# Side-chain swaps in a nanobody against HMGB1

The starting design is a 116-residue nanobody modelled against high mobility group protein B1 (HMGB1), lying across a largely helical surface of the target.

Target sequence: MGKGDRKKPRGKMSSYAFFVQTCREEHKKRHPDASVNFSEFSKKCSERWKTMSAKEKGKFEDMAKADKARYEREMKTYIPPKGETKKKFKDPNAPKRPPSAFFLFCSEYRPKIKGEHPGLSIGDVAKKLGEMWNNTAADDKQPYERKAAKLKGKYEKDTAAYRL

Starting nanobody: QVQLQESGGGLVQPGGSLRLSCAASGDTSRIYIMGWYRQSPGKQRELVATIMISGTTDHVYSVKGRFTISRENAKNAWYLQMNSLKPEDTGVYYCHALRLHRPSSWGQGTQVTVSS

Here is the predicted structure of the unmutated complex.
Amino acid sequence: MGKGDRKKPRGKMSSYAFFVQTCREEHKKRHPDASVNFSEFSKKCSERWKTMSAKEKGKFEDMAKADKARYEREMKTYIPPKGETKKKFKDPNAPKRPPSAFFLFCSEYRPKIKGEHPGLSIGDVAKKLGEMWNNTAADDKQPYERKAAKLKGKYEKDTAAYRL
Amino acid sequence: QVQLQESGGGLVQPGGSLRLSCAASGDTSRIYIMGWYRQSPGKQRELVATIMISGTTDHVYSVKGRFTISRENAKNAWYLQMNSLKPEDTGVYYCHALRLHRPSSWGQGTQVTVSS
Repeated sequence: MGKGDRKKPRGKMSSYAFFVQTCREEHKKRHPDASVNFSEFSKKCSERWKTMSAKEKGKFEDMAKADKARYEREMKTYIPPKGETKKKFKDPNAPKRPPSAFFLFCSEYRPKIKGEHPGLSIGDVAKKLGEMWNNTAADDKQPYERKAAKLKGKYEKDTAAYRL
Repeated sequence: QVQLQESGGGLVQPGGSLRLSCAASGDTSRIYIMGWYRQSPGKQRELVATIMISGTTDHVYSVKGRFTISRENAKNAWYLQMNSLKPEDTGVYYCHALRLHRPSSWGQGTQVTVSS
């Protein structure tokens, strides 16, 4: 479960999202610096979820219910940033989150889609990028997965050093 | 690389129909987006329609209801059915194939002329 160290509440997580988070944490423990094939990882998560018993799914559903209650409580006291002061201090030296494989893919192909189809809205371009990624073969995803894994590894090392 | 060959263009009266074909050869695996583009005299090339590898299609507003992009996987071919043609549809029509990690491929173009 993520930390709520910012004023804006962390978004709600579904039962499946909690399951995926658990899968990711297990993978990270076994292979702390290994690259992750996001498409294959997501496919494995989805297939595993479909075969899980109702009892096994139930614990993640309980987590989602509790998180919904957490989110609703926090949203009651949240003041949107529109015209509001930011928190007083944010350490500019804190490591920044690494990009996902999908983000790296979008960074490369968004200009190409926009340039070749200037009449599409920002939302329509995003839909095409998402649909393209969801249908991208594993071989074509690998360069983005490798780069994302390297950046994640660097982030984890930088974060460990920052905390010391 | 992928080579693209358009065909089916020609001279047609307003209100008429044409069917453009795009045949792909060479390394045709994993074409993620196939598009039809057109270039009218004195204008830049513009998108007309796309079909994603998933089968999802999109058409620009000016051709919706008149043009239909489609695909025939068995022949490695893509089509643009053009109905209710107007003089403003005149131009050179190109097919374009987007693959990842490779340069995009363009056909040589086929002329469509809509005139009385």

Numbering is sequential along each chain and follows no antibody scheme. Every binder residue discussed is numbered 104 or below, and every target residue 105 or above. CDR1 sits by target M132, T136 and D140, CDR2 faces K128 and E131, and CDR3 reaches F105, Y109 and Y144. The framework touches E116 and H117. All structures and outcomes here come from prediction, and none is a laboratory measurement.

## Y32K/L100I

In CDR1, Y32 rests against target M132 and T136 and hydrogen-bonds to D140 and the A137 backbone. In CDR3, L100 touches F105, Y109, M132, T136 and D140. With Y32K/L100I, the modelled complex seems more tightly bound, and both swaps are kept.

K32 stays against M132 and bonds to the N135 backbone, while I100 retains Y109, T136 and D140. Binder I33 and L98 gain packing, though R30 loses its salt bridge to D139. Neighbouring side chains may settle better, but neither swap can be credited alone.

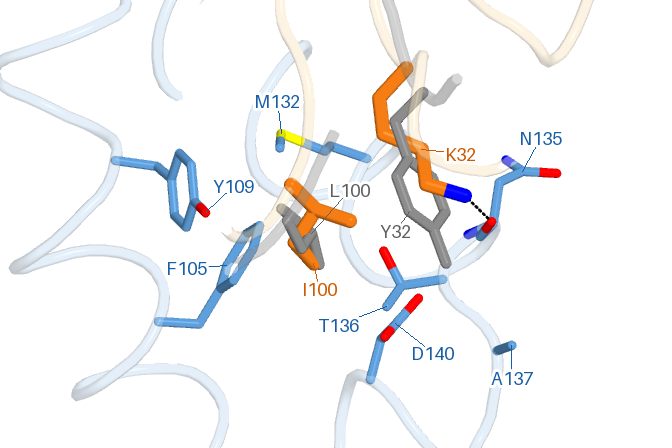
L100I and Y32K near Y109, M132, N135 and D140, with old side chains gray, new ones orange and target residues blue. In every panel, a dashed line is a polar contact in that particular model; the text follows the consensus of the predictions, so the two can differ.

## S54H/T56G/L98W

Binder S54 and T56 both hydrogen-bond to target E131, and L98 lies against Y109 and M132. The candidate is predicted to be a far weaker hit than the best design so far.

It has no dependable pose. Losing both hydroxyls beside E131 could be responsible, as could crowding by tryptophan.

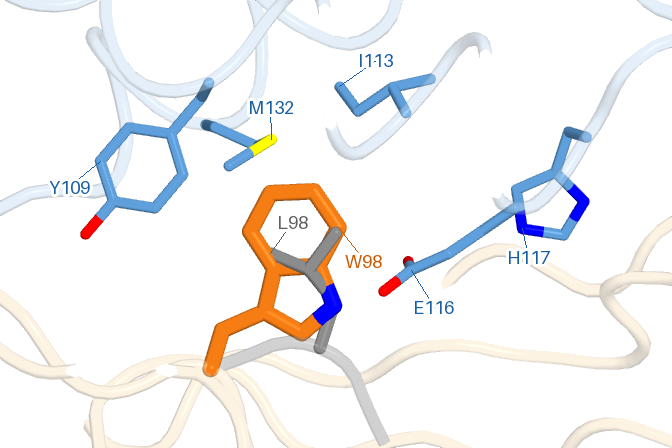
L98W among target Y109, I113, E116, H117 and M132.

## T56G/H101T

Binder T56 bonds to target E131. H101 touches D140 and Y144 and makes backbone-mediated hydrogen bonds with Y109 and D140. Against the best design so far, predicted binding is much weaker.

The placement becomes uncertain. T56G features in a second setback, suggesting that threonine matters, although removing the ring at 101 may also cost packing.

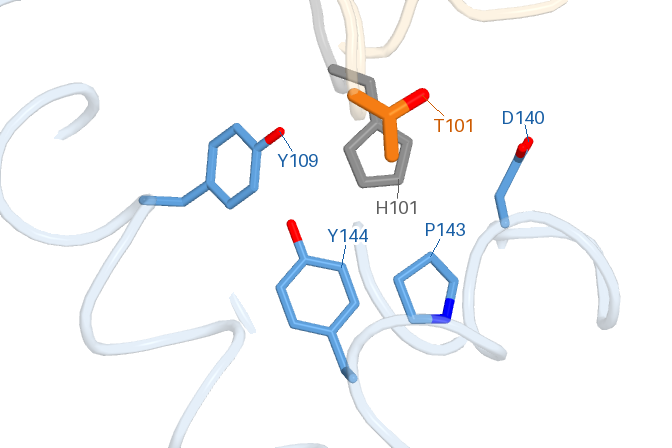
H101T beside target Y109, D140, P143 and Y144.

## S54N/D58V

Binder S54 bonds to target E131, while D58 forms a salt bridge with K128 despite lying near the like-charged D124. The computed binding outlook for S54N/D58V is strongly negative.

No reliable pose emerges. Valine would remove any repulsion from D124 but forfeits the salt bridge, and asparagine may fit E131 less well than serine.

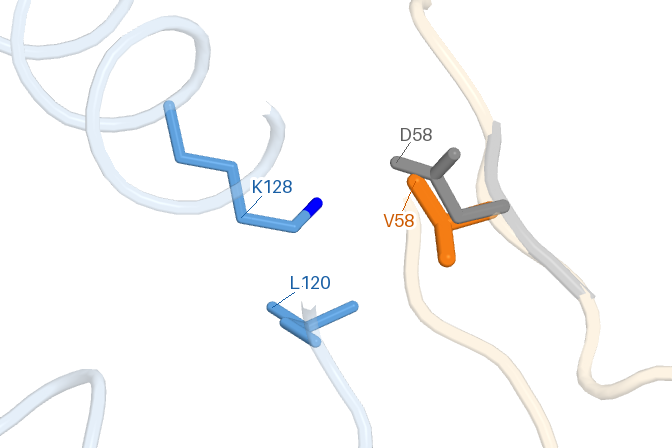
D58V near target L120 and K128, with the variant laid onto the earlier design's pose.

## I53A/H101F

Binder I53 leans on target N135, and H101 sits against D140 and Y144. With I53A/H101F, the complex is predicted to be more tightly bound, and the candidate becomes the best design so far.

A53 only grazes N135. F101 gives up the bond to the D140 backbone but preserves the packing and its own backbone bond to Y109, while K32 adds a hydrogen bond to N135. A nonpolar ring plausibly suits the aromatic Y144, though the alanine may contribute too.

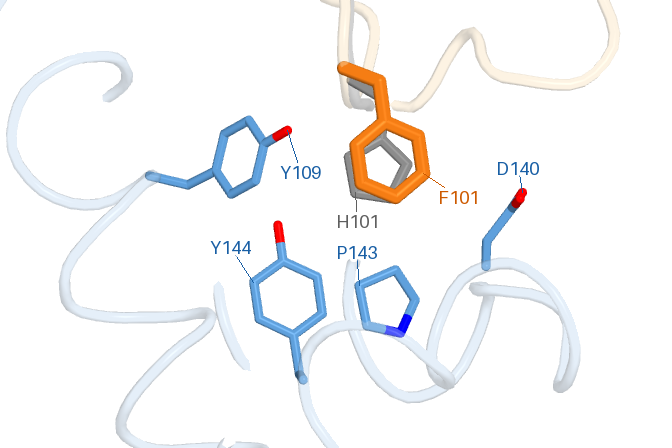
H101F with target Y109, D140, P143 and Y144.

## T50E/H96N

Binder T50 touches target H117 and bonds to K128, and H96 bonds to E116. This candidate is a much weaker predicted hit than the best design so far.

E50 gains a salt bridge with K128 and a hydrogen bond to H117, but brings its negative charge close to E116. N96 scarcely reaches E116, and binder K32, I100 and R102 lose contacts. Repulsion and lost bonds probably outweigh the new charge pair.

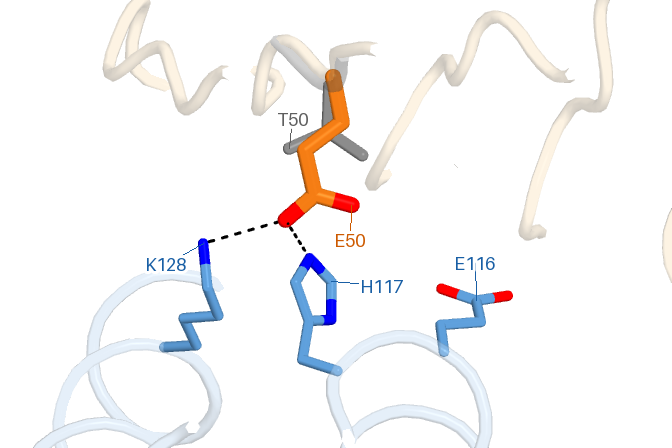
T50E among target E116, H117 and K128, with the old binder laid onto the new pose.

## R30I/K32Y/S104D

Binder R30 forms a salt bridge with target D140, K32 bonds to N135, and S104 bonds to E116. Compared with the best design so far, modelled binding is far weaker.

The pose is unresolved. Tyrosine at 32 was accommodated in the starting design, so the lost salt bridge and an aspartate facing E116 are likelier explanations for a drop this large.

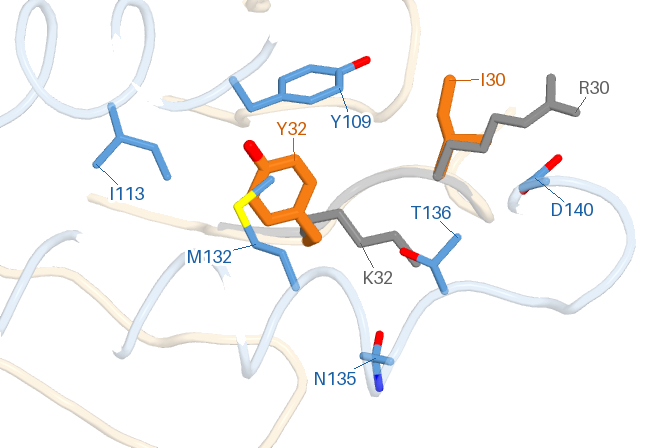
K32Y and R30I near target M132, N135, T136 and D140, with the variant laid onto the earlier design's pose.

## L98Q/R102G

Binder L98 now touches target K112, to which R102 makes a backbone hydrogen bond. The predicted outlook for L98Q/R102G is neutral, and the swaps are not adopted.

Q98 lies against I113, and G102 has no lasting contact. Framework Y37 gains a bond to H117 as some packing elsewhere disappears. Neither leucine nor arginine appears essential.

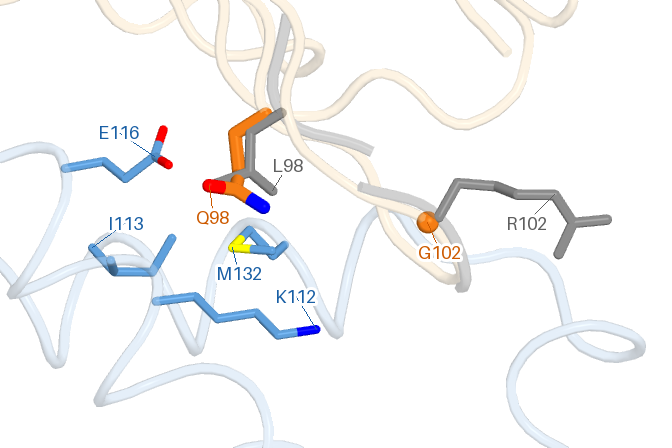
L98Q and R102G near target K112, I113, E116 and M132.

## R102D/S104Y

Binder R102 bonds through its backbone to target K112, and S104 bonds to E116. With R102D/S104Y, the modelled complex seems more loosely bound.

D102 makes no steady contact, while Y104 rests against K112 and drops the E116 bond. Since the previous candidate tolerates losing R102, that missing bond or the added negative charge is the likelier cost.

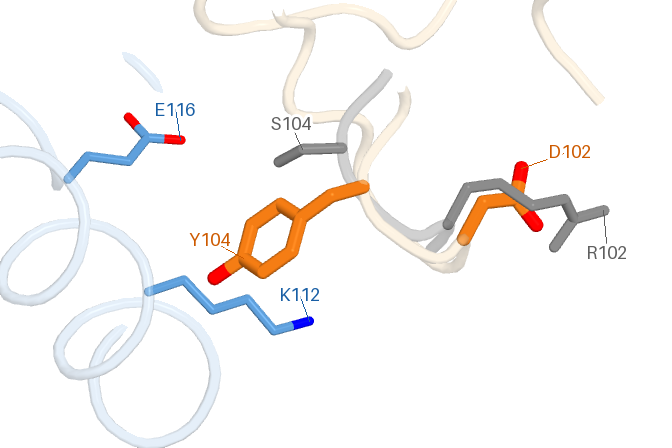
S104Y and R102D beside target K112 and E116.

## K32L/T56S/R102L

Binder K32 touches target M132 and T136 and bonds to N135, T56 bonds to E131, and R102 to K112. The candidate is expected to be a far weaker hit than the best design so far.

Its position on the target is uncertain. Leucine cannot replace lysine's side-chain hydrogen bonding, and serine lacks threonine's methyl group, but their effects cannot be separated from that of R102L.

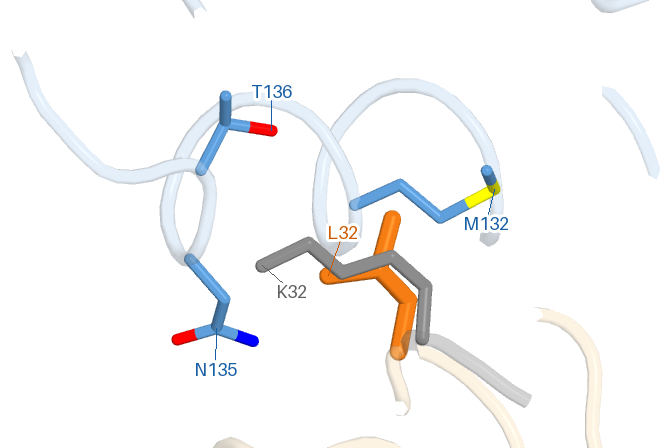
K32L beside target M132, N135 and T136.

## S54E/I100D

Binder S54 bonds to target E131, and I100 nestles against F105, Y109 and D140. Relative to the best design so far, S54E/I100D is much weaker in predicted binding.

No trustworthy pose remains. Both swaps introduce a carboxylate next to an acidic target residue, so repulsion is likely, and D100 would also put a charge against aromatic rings.

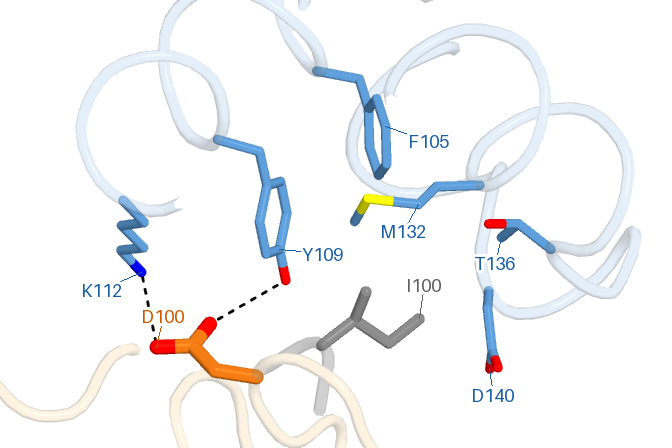
I100D among target F105, Y109, K112, M132, T136 and D140.

## I100Y/F101P

Binder I100 contacts target F105, Y109 and D140, while F101 touches D140 and Y144 and bonds to Y109 through its backbone. The computed outlook for this pair is sharply negative.

The binder has no well-defined placement. Tyrosine may be too large for a site that accepts leucine and isoleucine, while proline removes an aromatic ring and constrains the loop.

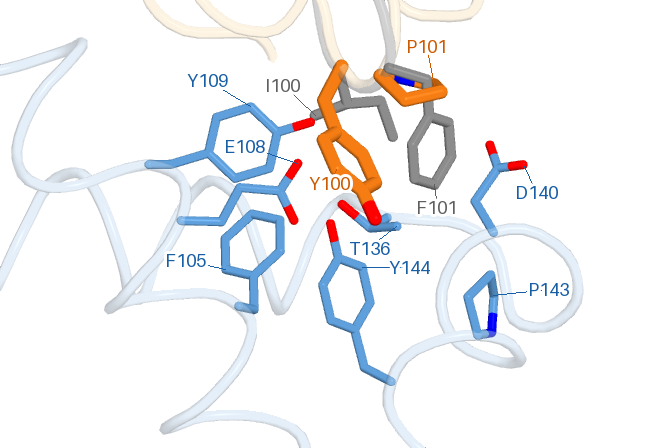
I100Y and F101P near target F105, Y109, D140 and Y144, with the variant laid onto the earlier design's pose.

## R30F/S104R

Binder R30 pairs with target D140, and S104 bonds to E116. With R30F/S104R, the complex is predicted to be far more loosely bound.

The pose is again unreliable. Phenylalanine cannot form the salt bridge. Arginine could in principle pair with E116, but it may be too long here, and it does not rescue the candidate.

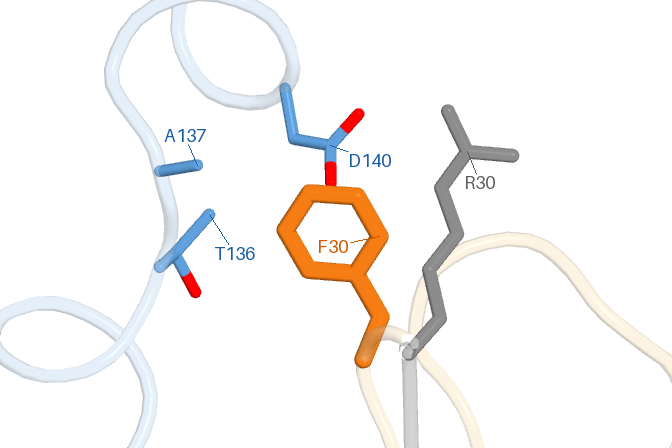
R30F near target T136, A137 and D140, with the variant laid onto the earlier design's pose.

## D58Q/L98Y/S104Y

Binder D58 pairs with target K128, L98 touches K112, and S104 bonds to E116. The predicted hit is far weaker than the best design so far.

No convincing pose is found. S104Y accompanied a smaller decline earlier, so the lost salt bridge or the tyrosine at 98 probably adds to the damage.

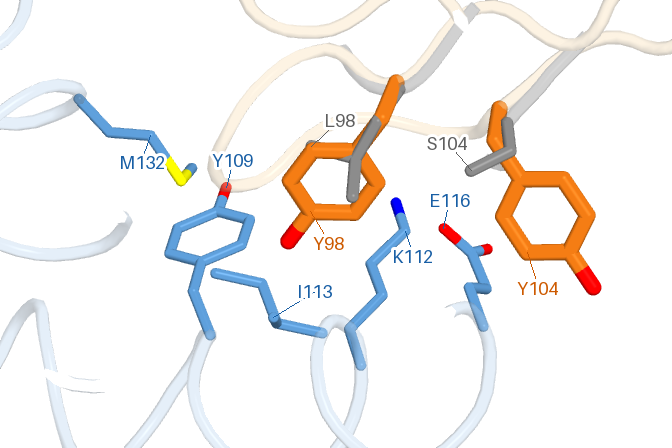
L98Y and S104Y near target Y109, K112, I113 and E116, with the variant laid onto the earlier design's pose.

## F101P/R102K

Binder F101 lies against target D140 and Y144, and the backbones of F101 and R102 bond to Y109 and K112, respectively. Against the best design so far, computed binding is much weaker.

The placement is doubtful. R102K is a conservative change at a position that tolerates glycine, which points to proline, now present in two large setbacks.

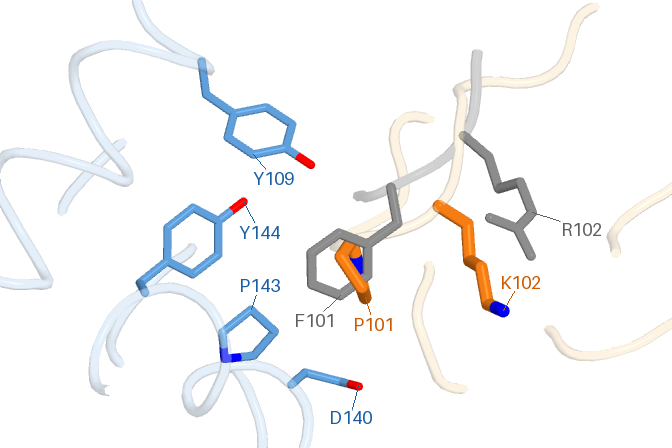
F101P and R102K near target Y109, D140, P143 and Y144.

## I31V/L98F/R102G

Binder I31 has no persistent target contact, L98 touches K112, and R102 bonds to K112 through its backbone. The predicted binding outlook is positive, and all three swaps are carried forward.

F98 spreads across target Y109, K112, I113, E116, H117 and M132, while V31 and G102 make no steady contact. R102G also appeared in the neutral candidate with Q98, so filling this partly hydrophobic hollow is the likeliest benefit, though L98F is never tested alone. The tryptophan and tyrosine candidates may have suffered from extra bulk and polarity, or from their other swaps.

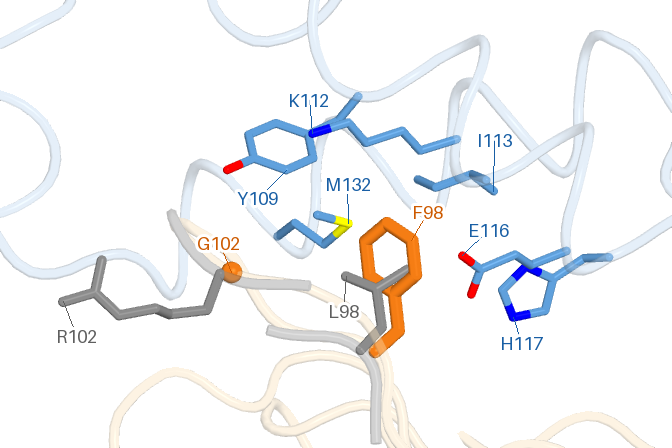
L98F and R102G with target Y109, K112, I113, E116, H117 and M132.

## R30H/K32D/M52Q

Binder R30 pairs with target D140, K32 touches M132 and bonds to N135, and M52 lies along K128 and E131. With R30H/K32D/M52Q, the modelled complex seems far more loosely bound.

It lacks a credible pose. CDR1 loses positive charge and gains an acid near D140, which probably hurts, and glutamine may pack less well than methionine.

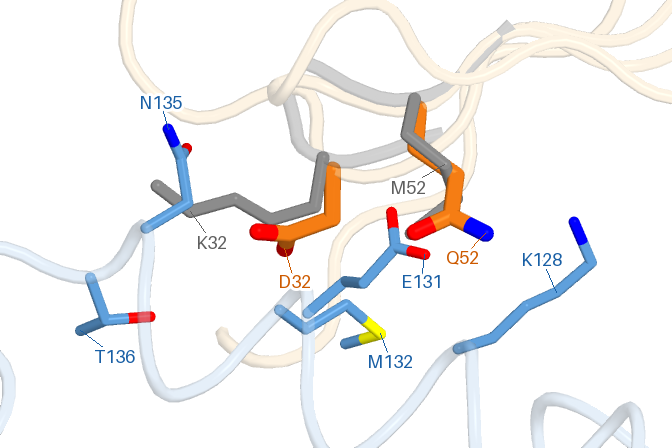
K32D and M52Q near target K128, E131, M132 and N135, with the variant laid onto the earlier design's pose.

## R30K/A53T/F101E

Binder R30 pairs with target D140, A53 skims N135, and F101 rests against D140 and Y144. This candidate is predicted to be a much weaker hit than the best design so far.

K30 holds no steady contact despite its charge, and T53 still only brushes N135. E101 keeps the backbone bond to Y109 but loses the packing. Binder G102 gains a backbone bond to K112, while K32 and S54 lose their hydrogen bonds. Weakening both contacts with D140 may loosen the wider interface.

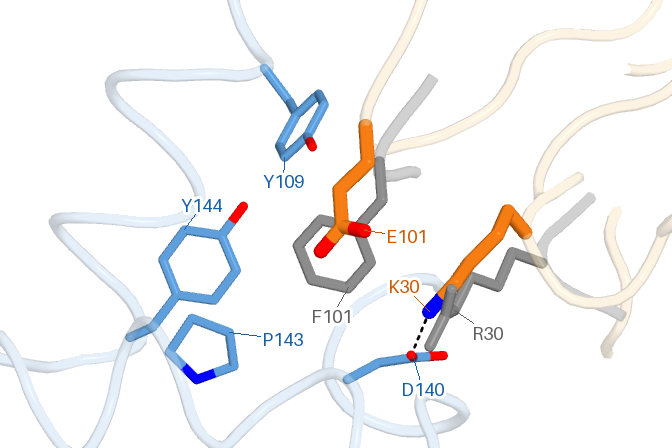
F101E and R30K near target Y109, D140, P143 and Y144.

## The resulting design

The best design overall carries I31V/Y32K/I53A/L98F/L100I/H101F/R102G. It is predicted to bind far better than the start, with a confidently modelled interface.

Final nanobody: QVQLQESGGGLVQPGGSLRLSCAASGDTSRVKIMGWYRQSPGKQRELVATIMASGTTDHVYSVKGRFTISRENAKNAWYLQMNSLKPEDTGVYYCHAFRIFGPSSWGQGTQVTVSS

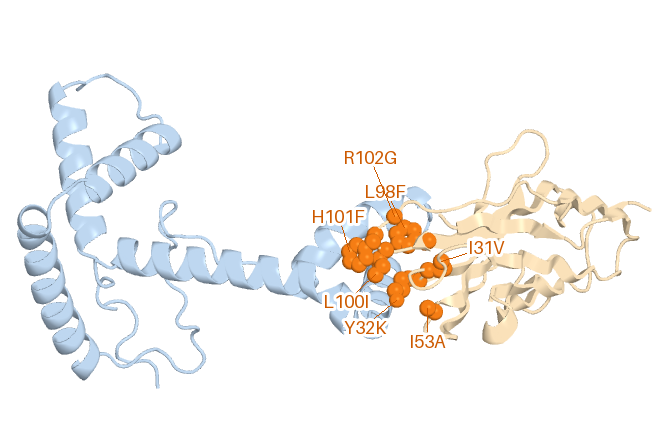
The whole final complex, with the target pale blue, the binder pale orange and side chains that differ from the start shown as orange spheres.

## What the target wants from a binder

The predictions favor a nonpolar centre supplied largely by CDR3: phenylalanine at 98 between target Y109, I113 and M132, an aliphatic side chain at 100 against F105 and Y109, and phenylalanine at 101 beside Y144. Binder I33 and M52 extend the packing.

Around that centre, they favor matched polar partners. Binder R30 pairs with target D140, and K32 bonds to N135. Small hydroxyl side chains at 54 and 56 serve E131, T50 and D58 hold K128, and H96, S104 and Y37 engage E116, with Y37 also reaching H117. Positions 31, 53 and 102 can be small.

The predictions disfavor acids facing target E116, E131 or D140, proline at binder position 101, and giving up the salt bridges of R30 or D58. Because every candidate combines swaps, these preferences remain inferences about individual positions.